# Nanobody replacements against the ancillary SecYEG translocon subunit

The target is the ancillary SecYEG translocon subunit from Enterobacteriaceae.

Target sequence: MPADSKNTYGAFASLELAQQFVDKNDLQNAEKQLQQGLTAASDDNLKSVINMRLARVQLQLKQPDAALKTLDAVKGEGWTAIVADLRGEILLSKGDKQGRKQHGKRREKRCLTGAQRNDAYENK

Starting nanobody, numbered sequentially along the chain: QLQLVESGGGLVQAGGSMRLSCAASGTISGDIIGWHRQAPGKQRELVAKIFGGSTSYDDSVKGRFTISRDNTKNTVYLQMNSLKVEDTAVYYCAAIPIRSPFRNYWGQGTQVTVSS

This is the structural model for those sequences.
């Protein structure tokens, strides 16, 4: 086999497996796959994608502080707006109305497997 | 649902050139787009990736392959020059959105065969 933890395709495989686990609502295994993908990724944009998806899964696991920490690892100029959106959503989930930011509640984003509210379809 | 359709594959002589296209059914300018290939009996591998203005290449194709994007056509290209027999593979286009829904999209693949 080619390189183990630095194989870029290995990170893609982890993203695929995590997606399958999310589709099954198996969030604990989705988290594990994303963490494995993070160690396999060798490029910052792939790491950022993995961290964004990991933060989403952690929020769905009701771990908003872990999600915020994971989100702090997302770097790069193209990521600023979407990080701010997800950070706001995480802060809203904590019930911290003073911590709400520009788009957390205004955009009403939903995660891949559903929203914190079950009465609406995905709204982007 | 984002759909990806590859085209441009076929038979080419070693040393020749070929251009693959990946047409998307929607906007891909905010996504990471990659070309992957899978040769018989081998694992699928990433050969080129583009995100914004940033590109990267596997060492085996660096200097010979160029990935580019036309956002007005929602299309990503892979220009393959100085082709070698070992470049023979099915080539797949993949999109990895950085926004919700967090779901990867793959094309059906296009065969590239390099004859000596």
């Amino acid at each position: 086999m080619p390189a183990d933890s630095k194989n870029t395709y290995g990170a893609f495989a982890s993203l695929e497996l995590a997606q399958q686990f999310v589709d099954k609502n198996d969030l604990q295994n989705a988290e594990k796959q994303l963490q494995q993908g993070l160690t396999a990724a060798s490029d910052d944009n792939l790491k950022s994608v993995i961290n964004m998806r990991l933060a989403r899964v952690q929020l769905q696991l009701k771990q908003p502080d872990a999600a915020l920490k994971t989100l702090d690892a997302v770097k790069g100029e193209g990521w600023t707006a979407i990080v701010a959106d997800l950070r706001g959503e995480i802060l809203l989930s904590k019930g911290d109305k003073q911590g709400r930011k520009q788009h957390g509640k205004r955009r009403e984003k939903r995660c891949l497997t559903g929203a914190q509210r079950n009465d609406a379809y995905e709204n982007k | 649902q984002l759909q990806l359709v590859e085209s441009g594959g076929g038979l080419v002589q070693a040393g020749g050139s070929m251009r693959l296209s990946c047409a998307a059914s929607g906007t891909i300018s905010g996504d990471i787009i990659g070309w992957h290939r899978q040769a018989p009996g081998k694992q699928r591998e990433l050969v080129a990736k583009i995100f914004g203005g940033s590109t990267s290449y596997d060492d085996s194709v660096k200097g010979r392959f160029t990935i580019s994007r036309d956002n007005t056509k929602n299309t990503v290209y892979l220009q393959m020059n100085s082709l070698k027999v070992e470049d023979t593979a099915v080539y797949y286009c993949a999109a990895i959105p950085i926004r919700s829904p967090f779901r990867n999209y793959w094309g059906q693949g296009t065969q590239v065969t390099v004859s000596s």

All structures and outcomes here are predictions rather than measurements, and real binding may differ.

## Step 1: I32W

Replacing I32 in the binder's CDR1 with tryptophan is expected to reduce affinity. The isoleucine rests against target N45 and V49, whereas the indole meets target F12 and L46 in a shifted pose. The bulky ring may not fit without displacing the binder. The starting sequence remains the working design.

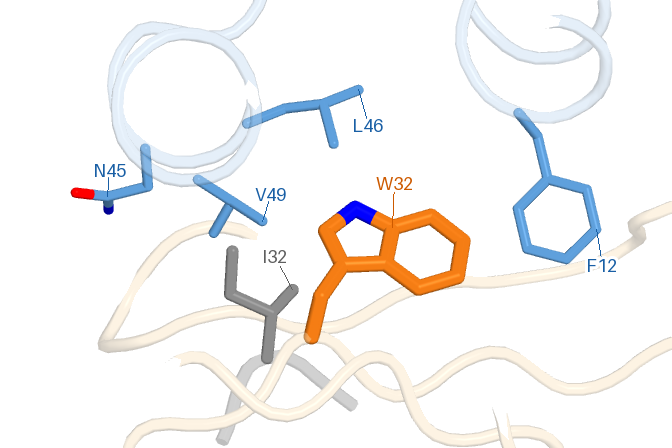
I32W beside target F12, N45, L46 and V49, with the old side chain in gray, the new one in orange and target residues in blue. These views use one predicted model apiece and draw its polar contacts as dashes; the discussion ignores those that don't recur across predictions.

## Step 2: I32E/R99Q

The modelled interface deteriorates sharply with I32E/R99Q. Beforehand, binder I32 contacts target N45 and V49, and R99 in CDR3 lies against target I82; afterwards, the binder cannot be placed reliably. Burying a carboxylate near V49 could be costly, as could losing the arginine, but the two effects cannot be separated.

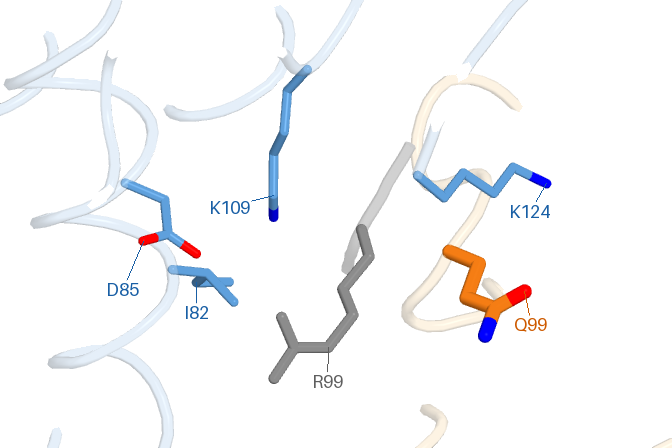
R99Q overlaid on the earlier design's pose, with target I82, D85, K109 and K124.

## Step 3: I98L

I98L, in CDR3, underperforms the working design in silico. Binder I98 sits against target W79 and I82, while the leucine variant yields no dependable pose. Leucine is similar in size and hydrophobicity but branches farther from the backbone, which suggests that shape matters here.

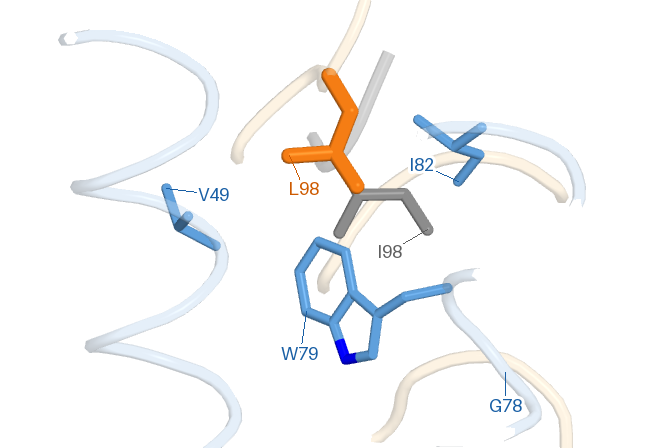
I98L with target V49, G78, W79 and I82.

## Step 4: I98V

With valine at the same position, predicted affinity is essentially unchanged. V98 retains target W79 and I82 and also reaches V49. As the pose adjusts, binder R99 gains a salt bridge to target D85, and framework W106 loses its packing against target E16. Valine shares isoleucine's β-branch, which may explain why it is tolerated better than leucine. The working design keeps I98.

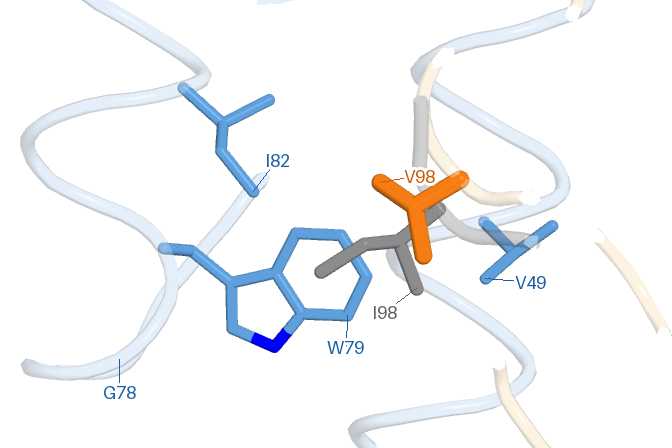
I98V with target V49, G78, W79 and I82.

## Step 5: P101D

The CDR3 replacement P101D performs on a par with the working design in silico and is not adopted. The proline only grazes target E122, and the aspartate finds no lasting partner. The pose moves, again at the expense of packing between binder W106 and target E16. Position 101 appears to contribute little in this design.

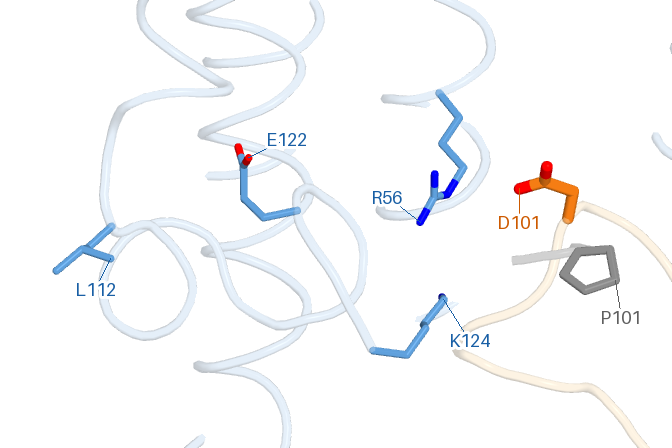
P101D with target R56, L112, E122 and K124.

## Step 6: I98V/N104A

Combining I98V with N104A is expected to reduce affinity greatly. N104, in CDR3, hydrogen-bonds to target E16 and R53 and makes a backbone hydrogen bond to Q19. Alanine has no polar side chain to offer, and the variant's placement is uncertain. Since I98V alone is neutral, the missing amide is the likely cause.

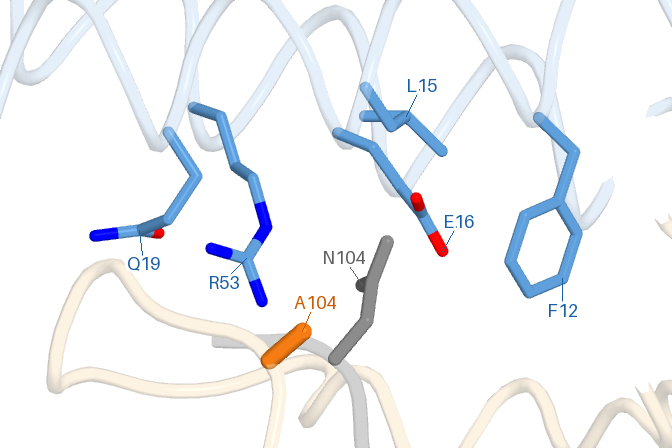
N104A with target F12, L15, E16, Q19 and R53.

## Step 7: F102R

When arginine replaces F102 in CDR3, the modelled interface deteriorates. The phenyl ring lies along target R53 and R56, and without it no trustworthy pose emerges. Aromatic rings pair well with arginine side chains, whereas another positive charge would probably be repelled.

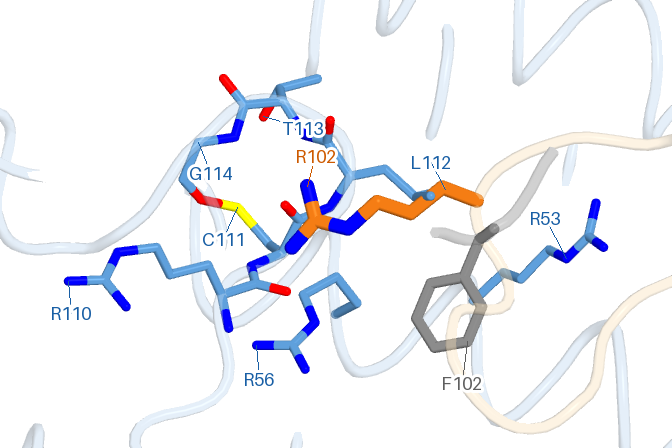
F102R superimposed on the earlier design's pose, with target R53, R56 and R110 through G114.

## Step 8: N104D

N104D underperforms by a wide margin in silico. The binder's arrangement becomes too uncertain to assign new contacts. Asparagine can donate a hydrogen bond to target E16 and accept one from target R53. Aspartate has nearly the same shape, but it lacks the donor and would bring a negative charge next to E16, a plausible source of the penalty.

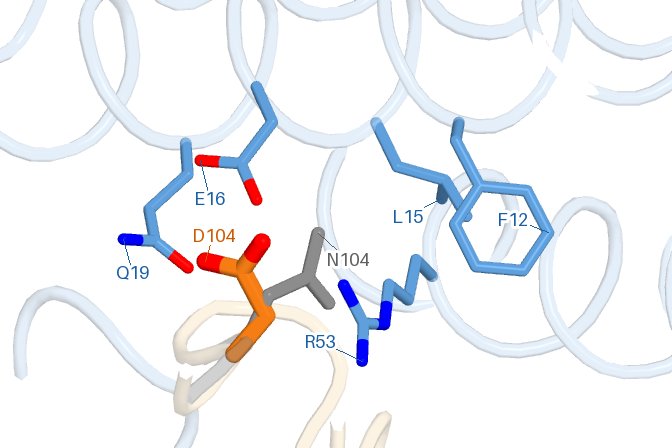
N104D overlaid on the earlier design's pose, with target F12, L15, E16, Q19 and R53.

## Step 9: I96F

I96F, in CDR3, is expected to enhance affinity and enters the working design. The isoleucine touches target F12, L15 and V49; the phenylalanine keeps F12 and L15 but leaves V49. In the shifted pose, binder S100 gains a hydrogen bond to target R56, and binder N104 settles against target Q19. The larger ring may fill this hydrophobic patch better while seating the rest of the loop more favorably.

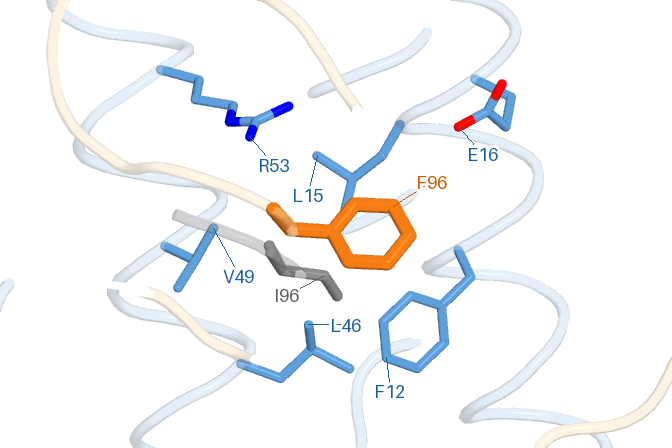
I96F with target F12, L15, E16, L46, V49 and R53.

## Step 10: I32Y

The modelled interface improves with I32Y, which is carried forward alongside F96. Before the replacement, binder I32 contacts target L46 and V49. Tyrosine preserves both as the pose shifts, extends to target F12, D43 and N45, and hydrogen-bonds to D43. A phenol seems well matched to this site, with a ring for the nonpolar surface and a hydroxyl for its acidic edge. Tryptophan makes no such bond in step 1.

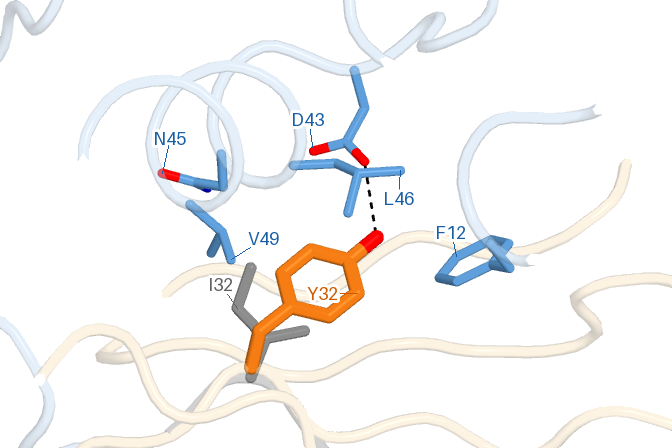
I32Y with the old binder superimposed on the new pose, showing target F12, D43, N45, L46 and V49.

## Step 11: Y32W/F51L

Y32W/F51L heavily underperforms the new working design in silico. W32 holds on to target F12 and V49 but gives up N45, L46 and D43, including the hydrogen bond. In CDR2, L51 meets target N45 and W79, as F51 does. These contacts and step 1 point toward the tryptophan, although a cost from the smaller leucine cannot be excluded.

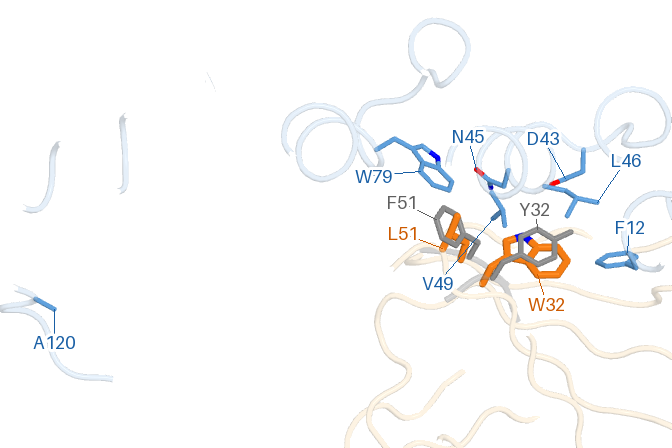
Y32W/F51L with target F12, D43, N45, L46, V49 and W79.

## Step 12: N104L

A large reduction in affinity is predicted for N104L. In the working design, N104 hydrogen-bonds to target E16, R53 and the L15 backbone, and has a backbone hydrogen bond to Q19. With leucine, the binder adopts a different pose, in which L104 lies against target Y9 and F12 and makes a backbone hydrogen bond to E16. Taken with the alanine and aspartate variants, this suggests that the neutral amide helps set the binder's orientation.

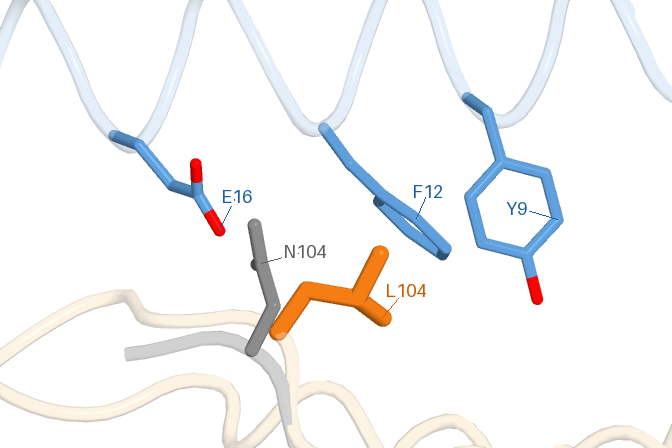
N104L with the old binder overlaid on the new pose, showing target Y9, F12 and E16.

## Step 13: I98V/S100A

The CDR3 pair I98V/S100A outperforms the working design in silico, and both replacements are retained. V98 stays on target W79 and I82 but drops the isoleucine's contact with Y121. S100, by now only brushing target R56, gives way to an alanine that rests on target N123. The pose shifts, binder P101 meets target E122, and binder F102 gains both packing and a backbone-to-backbone hydrogen bond with target Y121.

The smaller side chains may let CDR3 lie closer to this target loop. I98V is neutral in step 4, which hints at a role for the alanine, but that comparison comes from an earlier background.

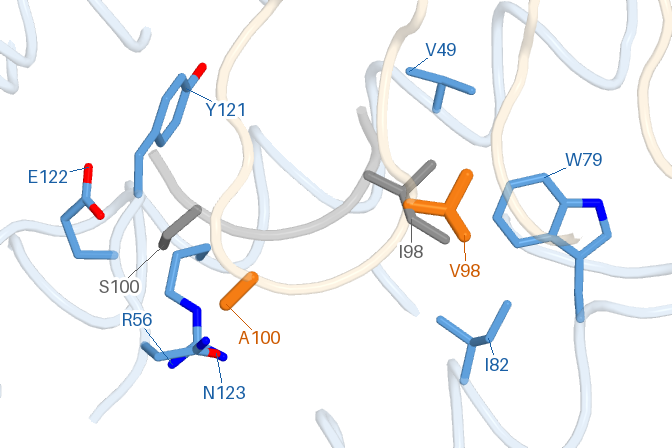
I98V/S100A with target R56, W79, I82, Y121, E122 and N123.

## Step 14: F96I

On reverting F96 to isoleucine, the modelled interface deteriorates markedly. I96 still reaches target F12 but no longer L15. As the pose moves, binder A100, P101 and F102 lose their contacts with target N123, E122 and M52, respectively. New packing of F102 on target V22 and a backbone hydrogen bond from binder R103 to target R53 do not compensate. The ring at 96 thus appears to support the placement of much of CDR3.

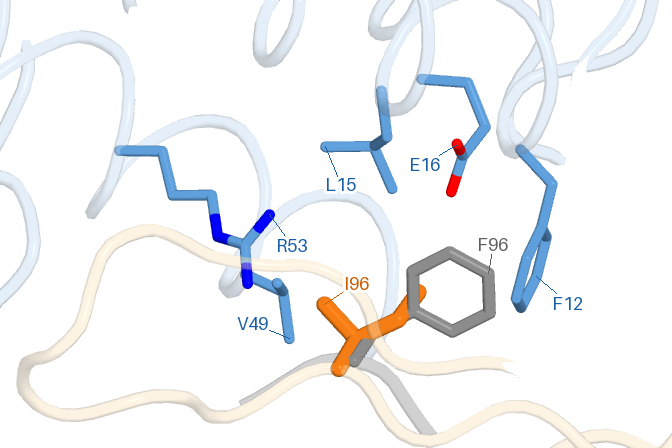
F96I with target F12, L15, E16, V49 and R53.

## Step 15: Y32I/A100S

The double reversion Y32I/A100S is expected to reduce affinity substantially. I32 keeps target N45 and V49 but loses F12, L46 and the hydrogen bond to D43. S100 leaves target N123 to hydrogen-bond with R56, while binder P101 and F102 disengage from target E122 and Y121. The serine's bond may hold CDR3 away from that target loop, though this step alone cannot divide the loss between the replacements.

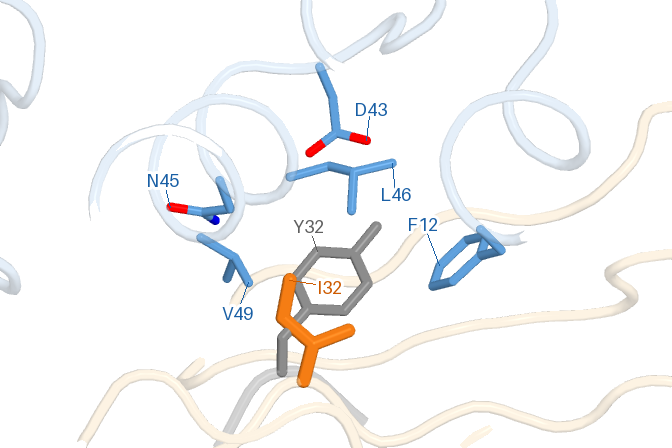
The Y32I replacement of the pair, with target F12, D43, N45, L46 and V49.

## Step 16: Y32I

On its own, Y32I underperforms in silico, though less severely than the double reversion. The isoleucine contacts target L46 and V49 and forfeits F12, N45 and the D43 hydrogen bond. Elsewhere, binder K49 picks up target F12, and binder V98 trades target I82 for V49. The result supports a contribution from tyrosine itself, and the gap from step 15 implies that A100 also helps. Both stay in the working design.

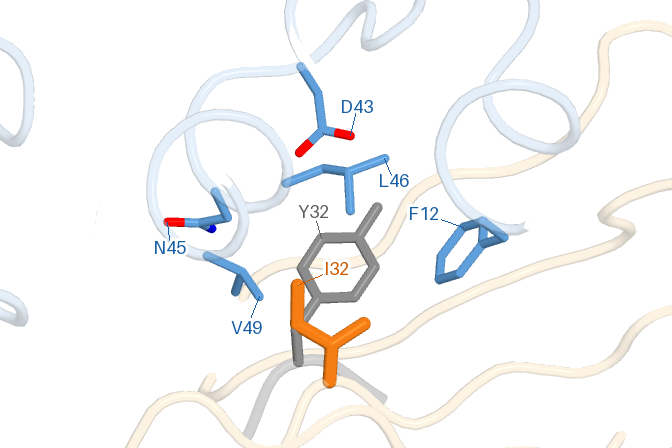
Y32I with target F12, D43, N45, L46 and V49.

## Final design: I32Y/I96F/I98V/S100A

The best design overall is the one from step 13, which far outperforms the starting nanobody in silico and has a confidently predicted interface.

Final sequence: QLQLVESGGGLVQAGGSMRLSCAASGTISGDYIGWHRQAPGKQRELVAKIFGGSTSYDDSVKGRFTISRDNTKNTVYLQMNSLKVEDTAVYYCAAFPVRAPFRNYWGQGTQVTVSS

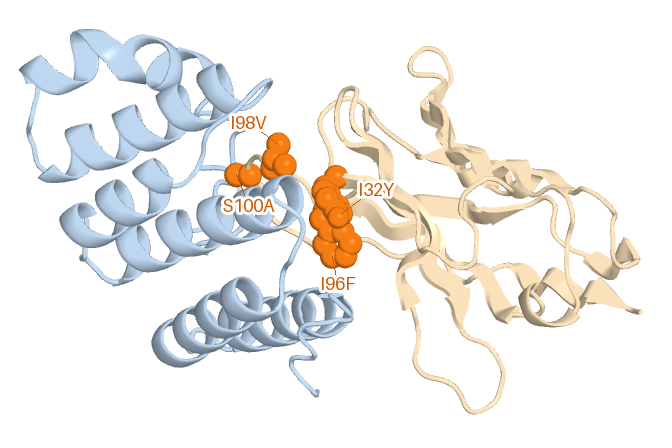
The whole final complex, with the target in pale blue, the binder in pale orange and the side chains of I32Y/I96F/I98V/S100A as orange spheres.

## What the predictions favor

The predictions favor aromatic side chains on the hydrophobic surface around target F12. Phenylalanine at binder position 96 covers target F12 and L15, while tyrosine at 32 spans target F12, N45, L46 and V49 and hydrogen-bonds to D43. Binder H36 and L46, both in the framework, also contact F12. Nearby, binder K49 forms a salt bridge with D43 and binder F51 lies on target N45 and W79, though none of these supporting positions is tested alone.

Along CDR3, the preference is for a β-branched residue at 98 against target W79 and I82, alanine over serine at 100 beside target N123, and phenylalanine at 102 against target M52, R53, R56 and Y121. Asparagine at 104 appears to be the polar anchor, linking target L15, E16, Q19 and R53. Salt bridges from binder R99 to target D85 and from binder R103 to target D23, and a hydrogen bond from binder W106 to target E16, accompany it.

The modelled results argue against tryptophan at 32, a return to isoleucine at 32 or 96, leucine at 98, arginine at 102 and loss of the amide at 104. Glutamate at 32 is also suspect, although it is tested only together with R99Q.